# Editing a nanobody against an Achromobacter response regulator

The target was a response regulator from Achromobacter, possibly a single domain of it.

Target sequence: MTDQPLTQCKPTAVLVVEDDETARWLIAELLDQAGYLVSQAGNADEALRCLRDHADIRAIITDIEMPGTMNGFEMALQVKAERPHLVFMITSGRRCHGAHQLPIGMVFGLKPWAPDDMLAILGSLLLGSPAQS

Starting nanobody, numbered sequentially along the chain: QVQLVESGGGLVQAGGSLRLSCAASGIVSSLLFMGWYRQAPGKERELVAGINISGGSTYYADSVKGRFTISRDNAKNTVYLQMNSLKPEDTAVYYCAAHTSRDLSYKYWGQGTQVTVSS

Structure prediction before any mutation:
Amino acid sequence: MTDQPLTQCKPTAVLVVEDDETARWLIAELLDQAGYLVSQAGNADEALRCLRDHADIRAIITDIEMPGTMNGFEMALQVKAERPHLVFMITSGRRCHGAHQLPIGMVFGLKPWAPDDMLAILGSLLLGSPAQS
Amino acid sequence: QVQLVESGGGLVQAGGSLRLSCAASGIVSSLLFMGWYRQAPGKERELVAGINISGGSTYYADSVKGRFTISRDNAKNTVYLQMNSLKPEDTAVYYCAAHTSRDLSYKYWGQGTQVTVSS
């Protein structure tokens, strides 16, 4: 029996930022079943705290339209400036801008979206932006 | 595109039981979640129990664990909330809610049904 490589594939850590607790739970379950290690946040403040507490988070899925003083896009830009290796899927119910230039590793996802589409987009983002420590 | 109709609310003595029903109609083939929220006077609406349609996994708020059970009738696109050992603090309007796989960010709501638990 040939030994597997000793380097262990650690589950990729992802953060779901969603103010609706049921939607947040469903997205987290989808990602968990796909093999991700999932953290959850209900608003931008919780998300920022979670990111400080978990340096290994590689991806953030956030709704652009969150109540409060900072929307999901503003939060994503701020976090990306501090941790350039993070990838972001920012979801919206509206087409935000047809010709906007986003930083590498950041995409808009137009709602409504199916779970399989979300997983495919996330997978693409992670492959296109290699992990850093 | 999904309509939710609740039934089963009413007045019950503390320690008693009620069974709520929620029937879904319309475009139900894409249902992913059905569940129950409640709202007491002066409080925010809170998630009480839910079921993920595709995998069958369930959620319960800590305040109801062991007393409430959510179940689903696959043939009728209906979920039930069996509420046992009811307490006065369970008094609320109970709302059925659903998500479809077409848009996880959008929640469908029923009209609500009153549950009142007297001492």

All structures and outcomes described here were computed predictions, not laboratory measurements.

## Trial 1: F33S + L104M

With F33S + L104M introduced, predicted affinity fell below that of the starting design, which remained the reference. In CDR1, F33 had rested against target T22, W25 and L26, while L104 in CDR3 met target W113. The variant could not be placed reliably. Losing an aromatic ring from a largely hydrophobic patch was a plausible cost, but the two edits were not separated.

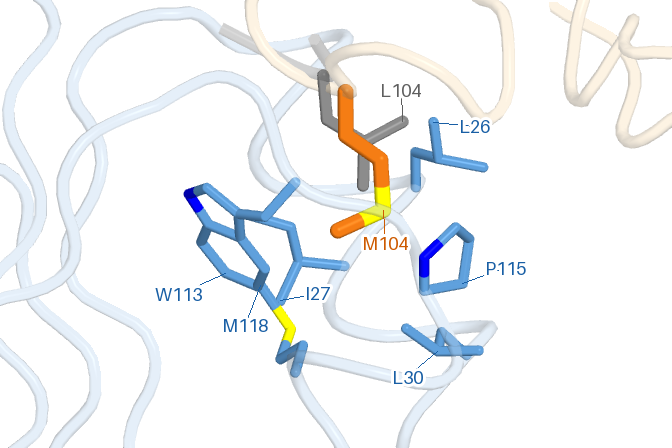
L104M is shown near target L26, W113 and P115, with the old side chain gray, the new one orange and target residues blue. In every panel, a dashed line is a polar contact in that particular model; the text counts only contacts that most of the models share.

## Trial 2: S105Y

The S105Y variant seemed, by prediction, to bind less strongly than the reference and was dropped. S105 in CDR3 had lain against target K111. No dependable pose emerged, so contacts could not explain why tyrosine fared worse in this background.

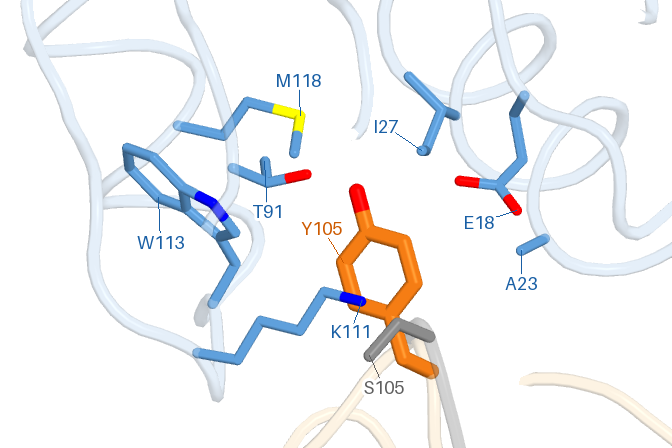
S105Y is shown with target E18, T91, K111 and W113.

## Trial 3: N52L

The predicted consequence of N52L was weakened binding, and the reference stood. N52 in CDR2 had contacted target W25 and L26. Leucine might seem a natural partner for these nonpolar residues, but it lacks the hydrogen-bonding amide of asparagine. An uncertain pose left that explanation tentative.

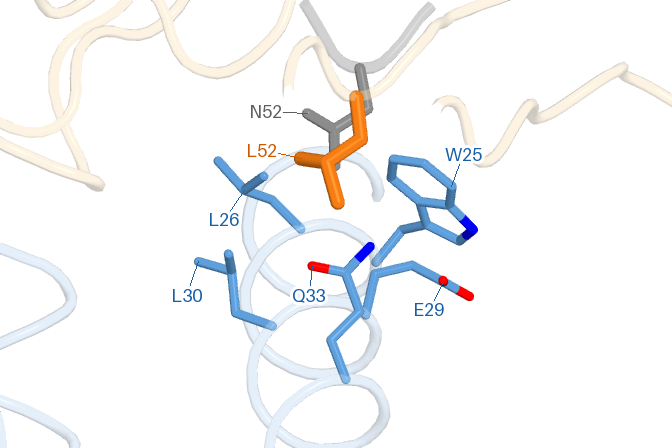
N52L is shown beside target W25, L26 and E29.

## Trial 4: F33G + R102D

When the binder carried F33G + R102D, its computed affinity fell, so neither edit was kept. Glycine removed the ring that had covered target T22, W25 and L26, while aspartate reversed the charge of a CDR3 residue that only grazed target P112 and W113. Either could have mattered, and the variant had no trustworthy pose.

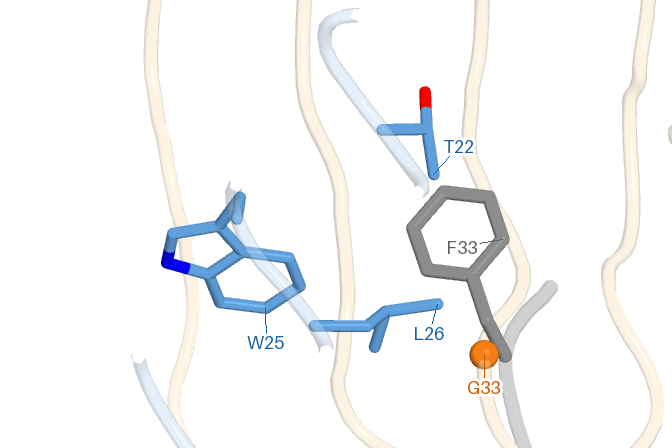
F33G is shown with target T22, W25 and L26.

## Trial 5: S57R

Once S57R went ahead, the reference was roughly matched in predicted binding and stayed in place. S57 in CDR2 had hydrogen-bonded to target E29. Arginine could in principle pair with that carboxylate too, but its placement was too uncertain to tell.

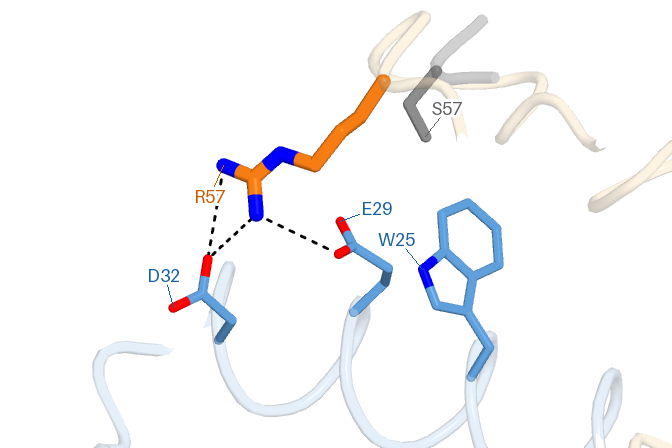
S57R is shown near target W25, E29 and D32.

## Trial 6: I51M + L104F

Swapping in I51M + L104F left modelled binding about the same, and the pair was not adopted. Position 51 in CDR2 only brushed target W25 with either side chain. F104 exchanged leucine's contact with target W113 for I27, L30, P115 and M118. Touching more residues brought no evident net gain.

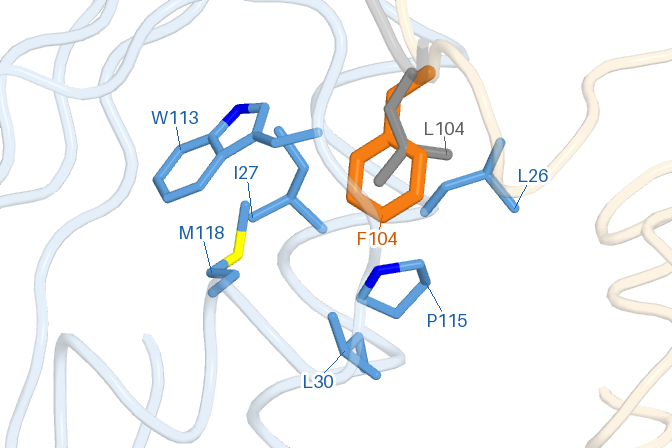
L104F is shown among target I27, L30, W113, P115 and M118.

## Trial 7: L32Y

With L32Y introduced, predicted affinity rose sharply, and this variant became the reference. The CDR1 tyrosine kept leucine's contact with target L26 and also reached P115. In CDR3, D103 gained a hydrogen bond to the backbone of target W113, and L104 formed a backbone-to-backbone bond with the same residue. The larger side chain probably bridged two parts of the site and helped seat CDR3.

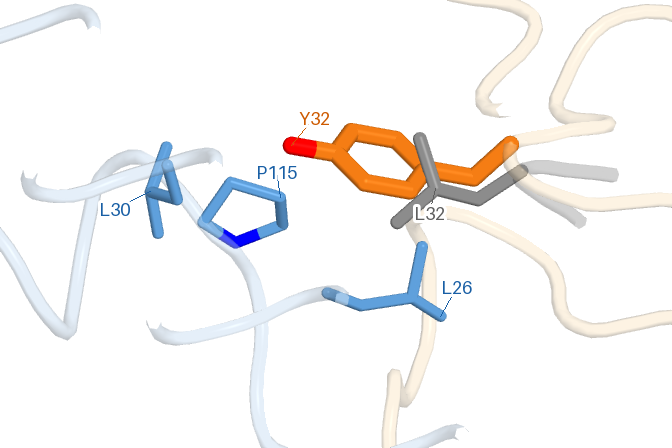
L32Y is shown with target L26, L30 and P115.

## Trial 8: F33L + L104K

The F33L + L104K variant was predicted to bind far less strongly than the reference and was discarded. F33 had covered target T22, W25 and L26, while L104 had touched target P115 and made its backbone bond to W113. No reliable pose was found. The lost ring, a charge introduced beside nonpolar surface, or both could have been responsible.

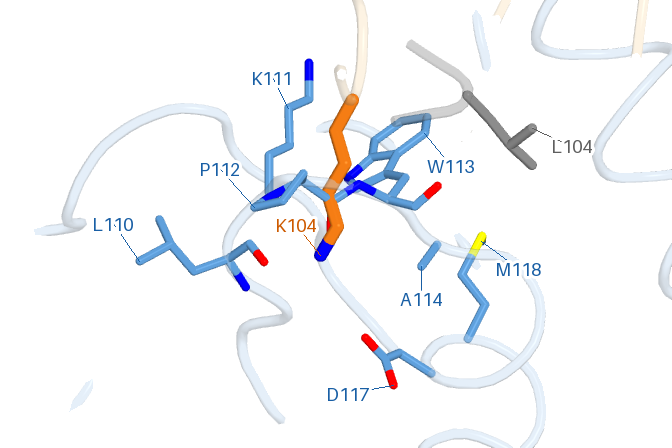
L104K is shown laid onto the earlier design's pose, near target K111, W113 and D117.

## Trial 9: L104W

The computed consequence of L104W was greatly weakened binding, so leucine stayed. The bulky indole may not have fitted beside target P115 while preserving the backbone bond to W113, although the variant's pose was too doubtful to confirm this.

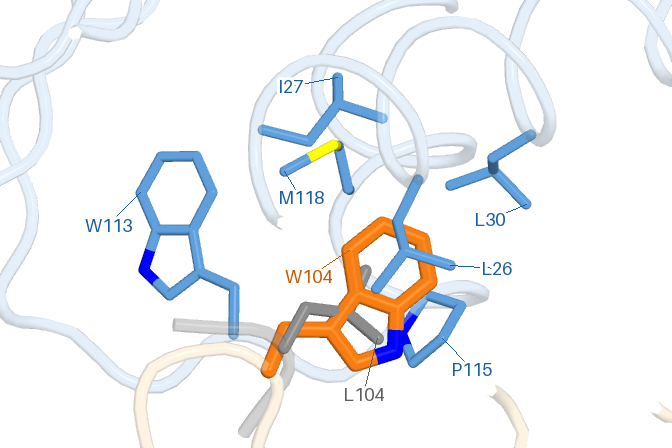
L104W is shown among target L26, W113, P115 and M118.

## Trial 10: S57V + D103V

When the binder carried S57V + D103V, its expected affinity fell steeply, and the reference was retained. S57 had touched target W25 and hydrogen-bonded to E29, while D103 had touched target P112 and bonded to the W113 backbone. A valine side chain can make neither bond. That suggested a cause, but there was no credible pose or way to divide the loss between the edits.

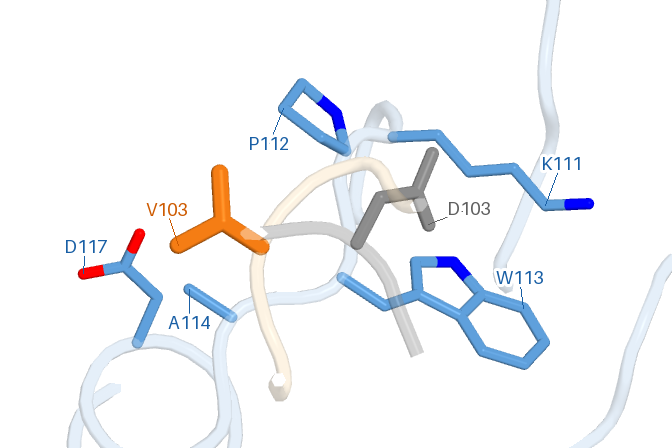
D103V is shown laid onto the earlier design's pose, near target P112 and W113.

## Trial 11: G55T + Y59I

Once G55T + Y59I went ahead, the reference was outperformed in predicted binding, and both CDR2 edits were carried forward. G55 had scarcely reached target Q33, whereas T55 leaned on it and hydrogen-bonded to E29. I59 kept the contact with target W25 but lost tyrosine's bond to E21. Binder N52 also gained a bond to target E29. Surrounding that carboxylate with donors plausibly helped, though neither edit was tested alone.

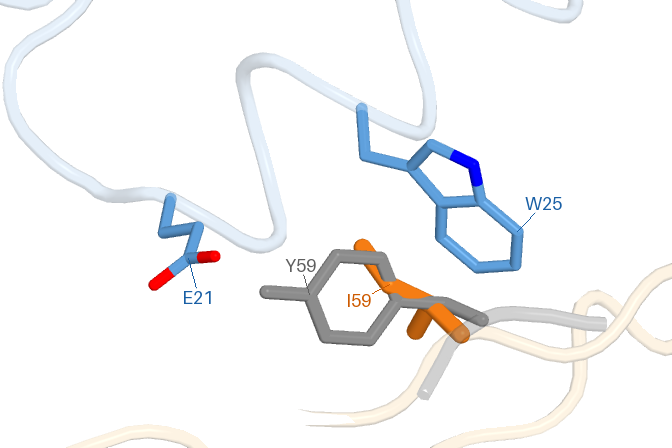
Y59I is shown with target E21 and W25.

## Trial 12: I51V + S105Y

Swapping in I51V + S105Y gave a stronger predicted binder, which became the reference. V51, like isoleucine, only skimmed target W25. By this stage S105 had touched target K111 and W113 and hydrogen-bonded to K111. Y105 instead nestled against target E18, I27, T91, W113 and M118, with a hydrogen bond to T91.

A ring tipped with a hydroxyl seemed suited to this mixed surface, yet S105Y had fared worse in trial 2. The intervening edits may have positioned CDR3 to accommodate it, or I51V may have contributed.

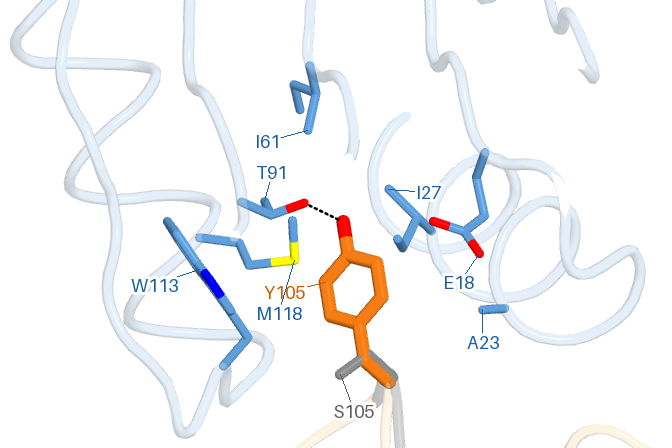
S105Y is shown among target E18, I27, T91, W113 and M118.

## Trial 13: N52L

With N52L introduced into this reference, predicted affinity fell sharply, and the edit was rejected. Leucine still met target W25 and L26, but lay against E29 without asparagine's hydrogen bond. Binder T55 and S57 also lost their bonds to E29, and T55 lost contact with target Q33. N52 therefore appeared to support the whole polar network.

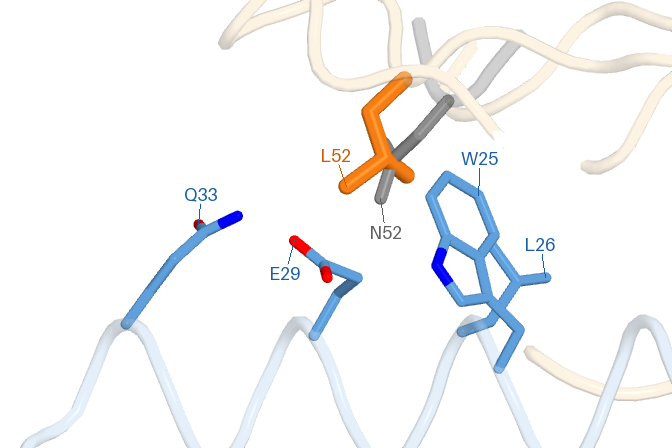
N52L is shown with target W25, L26, E29 and Q33.

## Trial 14: D103N

The D103N variant seemed, in the model, to bind less strongly than the reference and was set aside. Both side chains touched target P112. Elsewhere, binder H99 lost contact with target A23, while Y105 gained one with target K111. Because the residues are similar in shape, the negative charge may have mattered, although no salt bridge supported that reading.

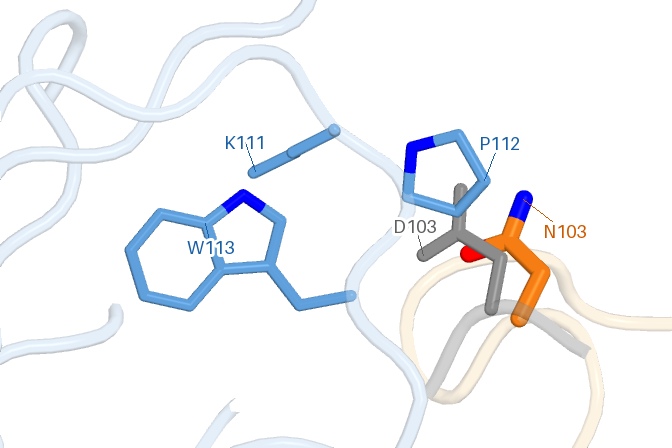
D103N is shown near target K111, P112 and W113.

## Trial 15: S101L + D103Y

The predicted consequence of S101L + D103Y was much weaker binding, leaving the reference unchanged. The two CDR3 positions still touched target P115 and P112, respectively, and Y105 picked up target K111. However, binder Y32 lost target P115, and binder H99 lost target T22 and A23. The added bulk may have pushed these neighbours away from their partners.

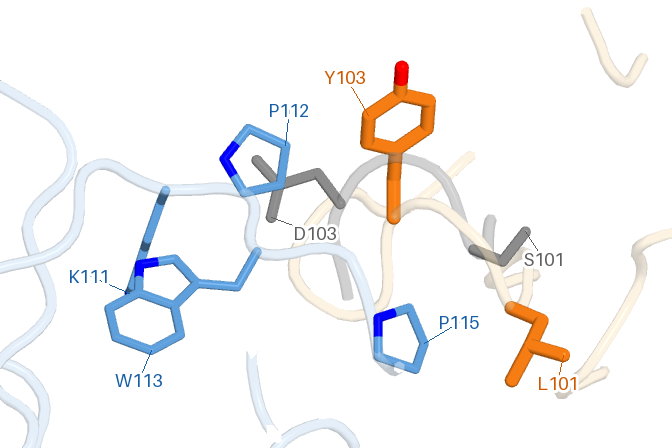
S101L + D103Y is shown with target K111, P112, W113 and P115.

## Trial 16: I59T + R102V

When the binder carried I59T + R102V, its computed affinity held about steady, and the reference was kept. T59 contacted target W25 as isoleucine had. V102, like arginine, made only glancing contact with target P112, W113 and A114, consistent with a peripheral role.

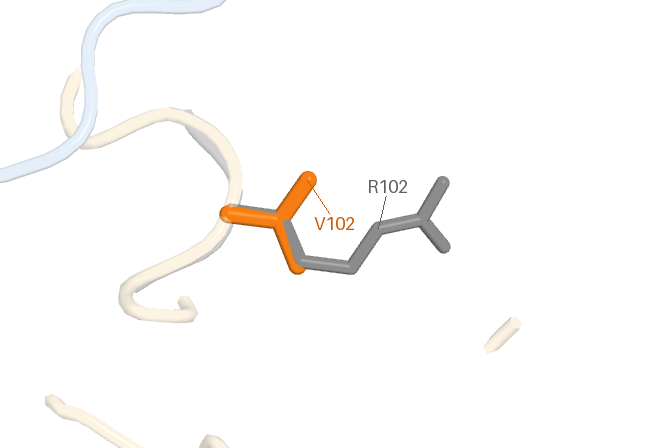
R102V is shown with no target residue close enough to be drawn.

## Trial 17: I59L

Once I59L went ahead, the reference was approximately matched in predicted binding and was not replaced. Both isomers rested on target W25, which appeared indifferent to where the side chain branched.

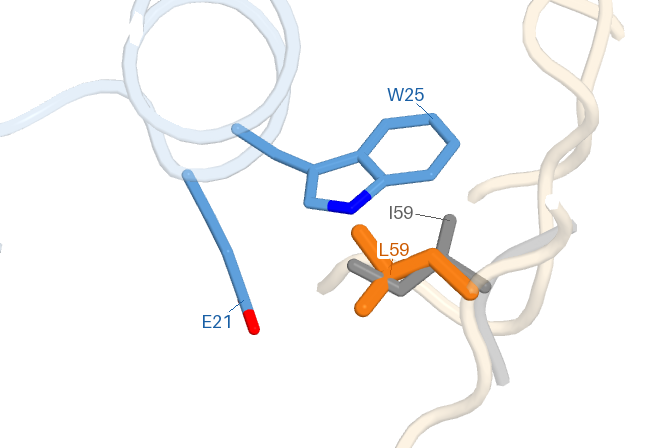
I59L is shown with target E21 and W25.

## The final design

The best design came from trial 12 and carried L32Y + I51V + G55T + Y59I + S105Y. It was predicted to bind far more strongly than the starting nanobody, with a confidently modelled interface.

Final sequence: QVQLVESGGGLVQAGGSLRLSCAASGIVSSLYFMGWYRQAPGKERELVAGVNISTGSTIYADSVKGRFTISRDNAKNTVYLQMNSLKPEDTAVYYCAAHTSRDLYYKYWGQGTQVTVSS

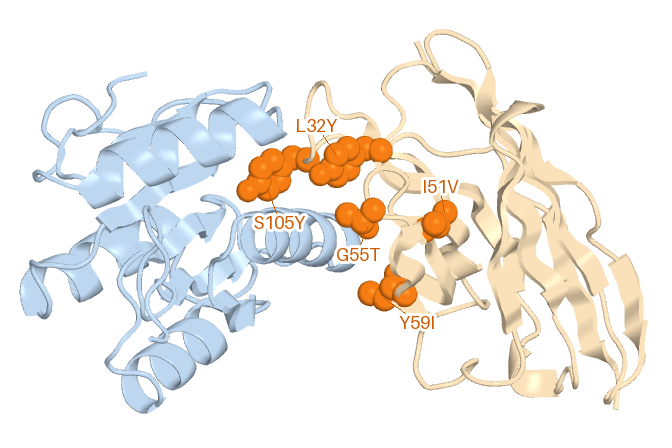
The final complex is shown with the target pale blue, the binder pale orange and side chains that differ from the start as orange spheres.

## What the predictions favored

The predictions favored aromatic side chains at binder positions 32, 33 and 105. Y32 spanned target L26 and P115, and F33 covered target T22, W25 and L26. Y105 reached target T91 and its hydrophobic neighbours, but was favored only alongside the other retained edits.

They also favored compact hydrogen-bond donors, N52, T55 and S57, around target E29. In CDR3, the preferred combination was a small S101, an acidic D103 and a moderately sized, nonpolar L104 whose backbone paired with target W113. Other contacts were never tested by editing: binder Y37 bonded to target D20 and T22, K107 formed a salt bridge with target D20, L47 touched target E21, and H99 lay against target T22, A23 and L26.

Binder positions 51, 59 and 102 appeared more tolerant. The clearest things to avoid were leucine at 52, tryptophan at 104 and loss of the aspartate at 103. Replacing F33 or enlarging S101 also accompanied weaker predicted binding, although that evidence came only from paired edits.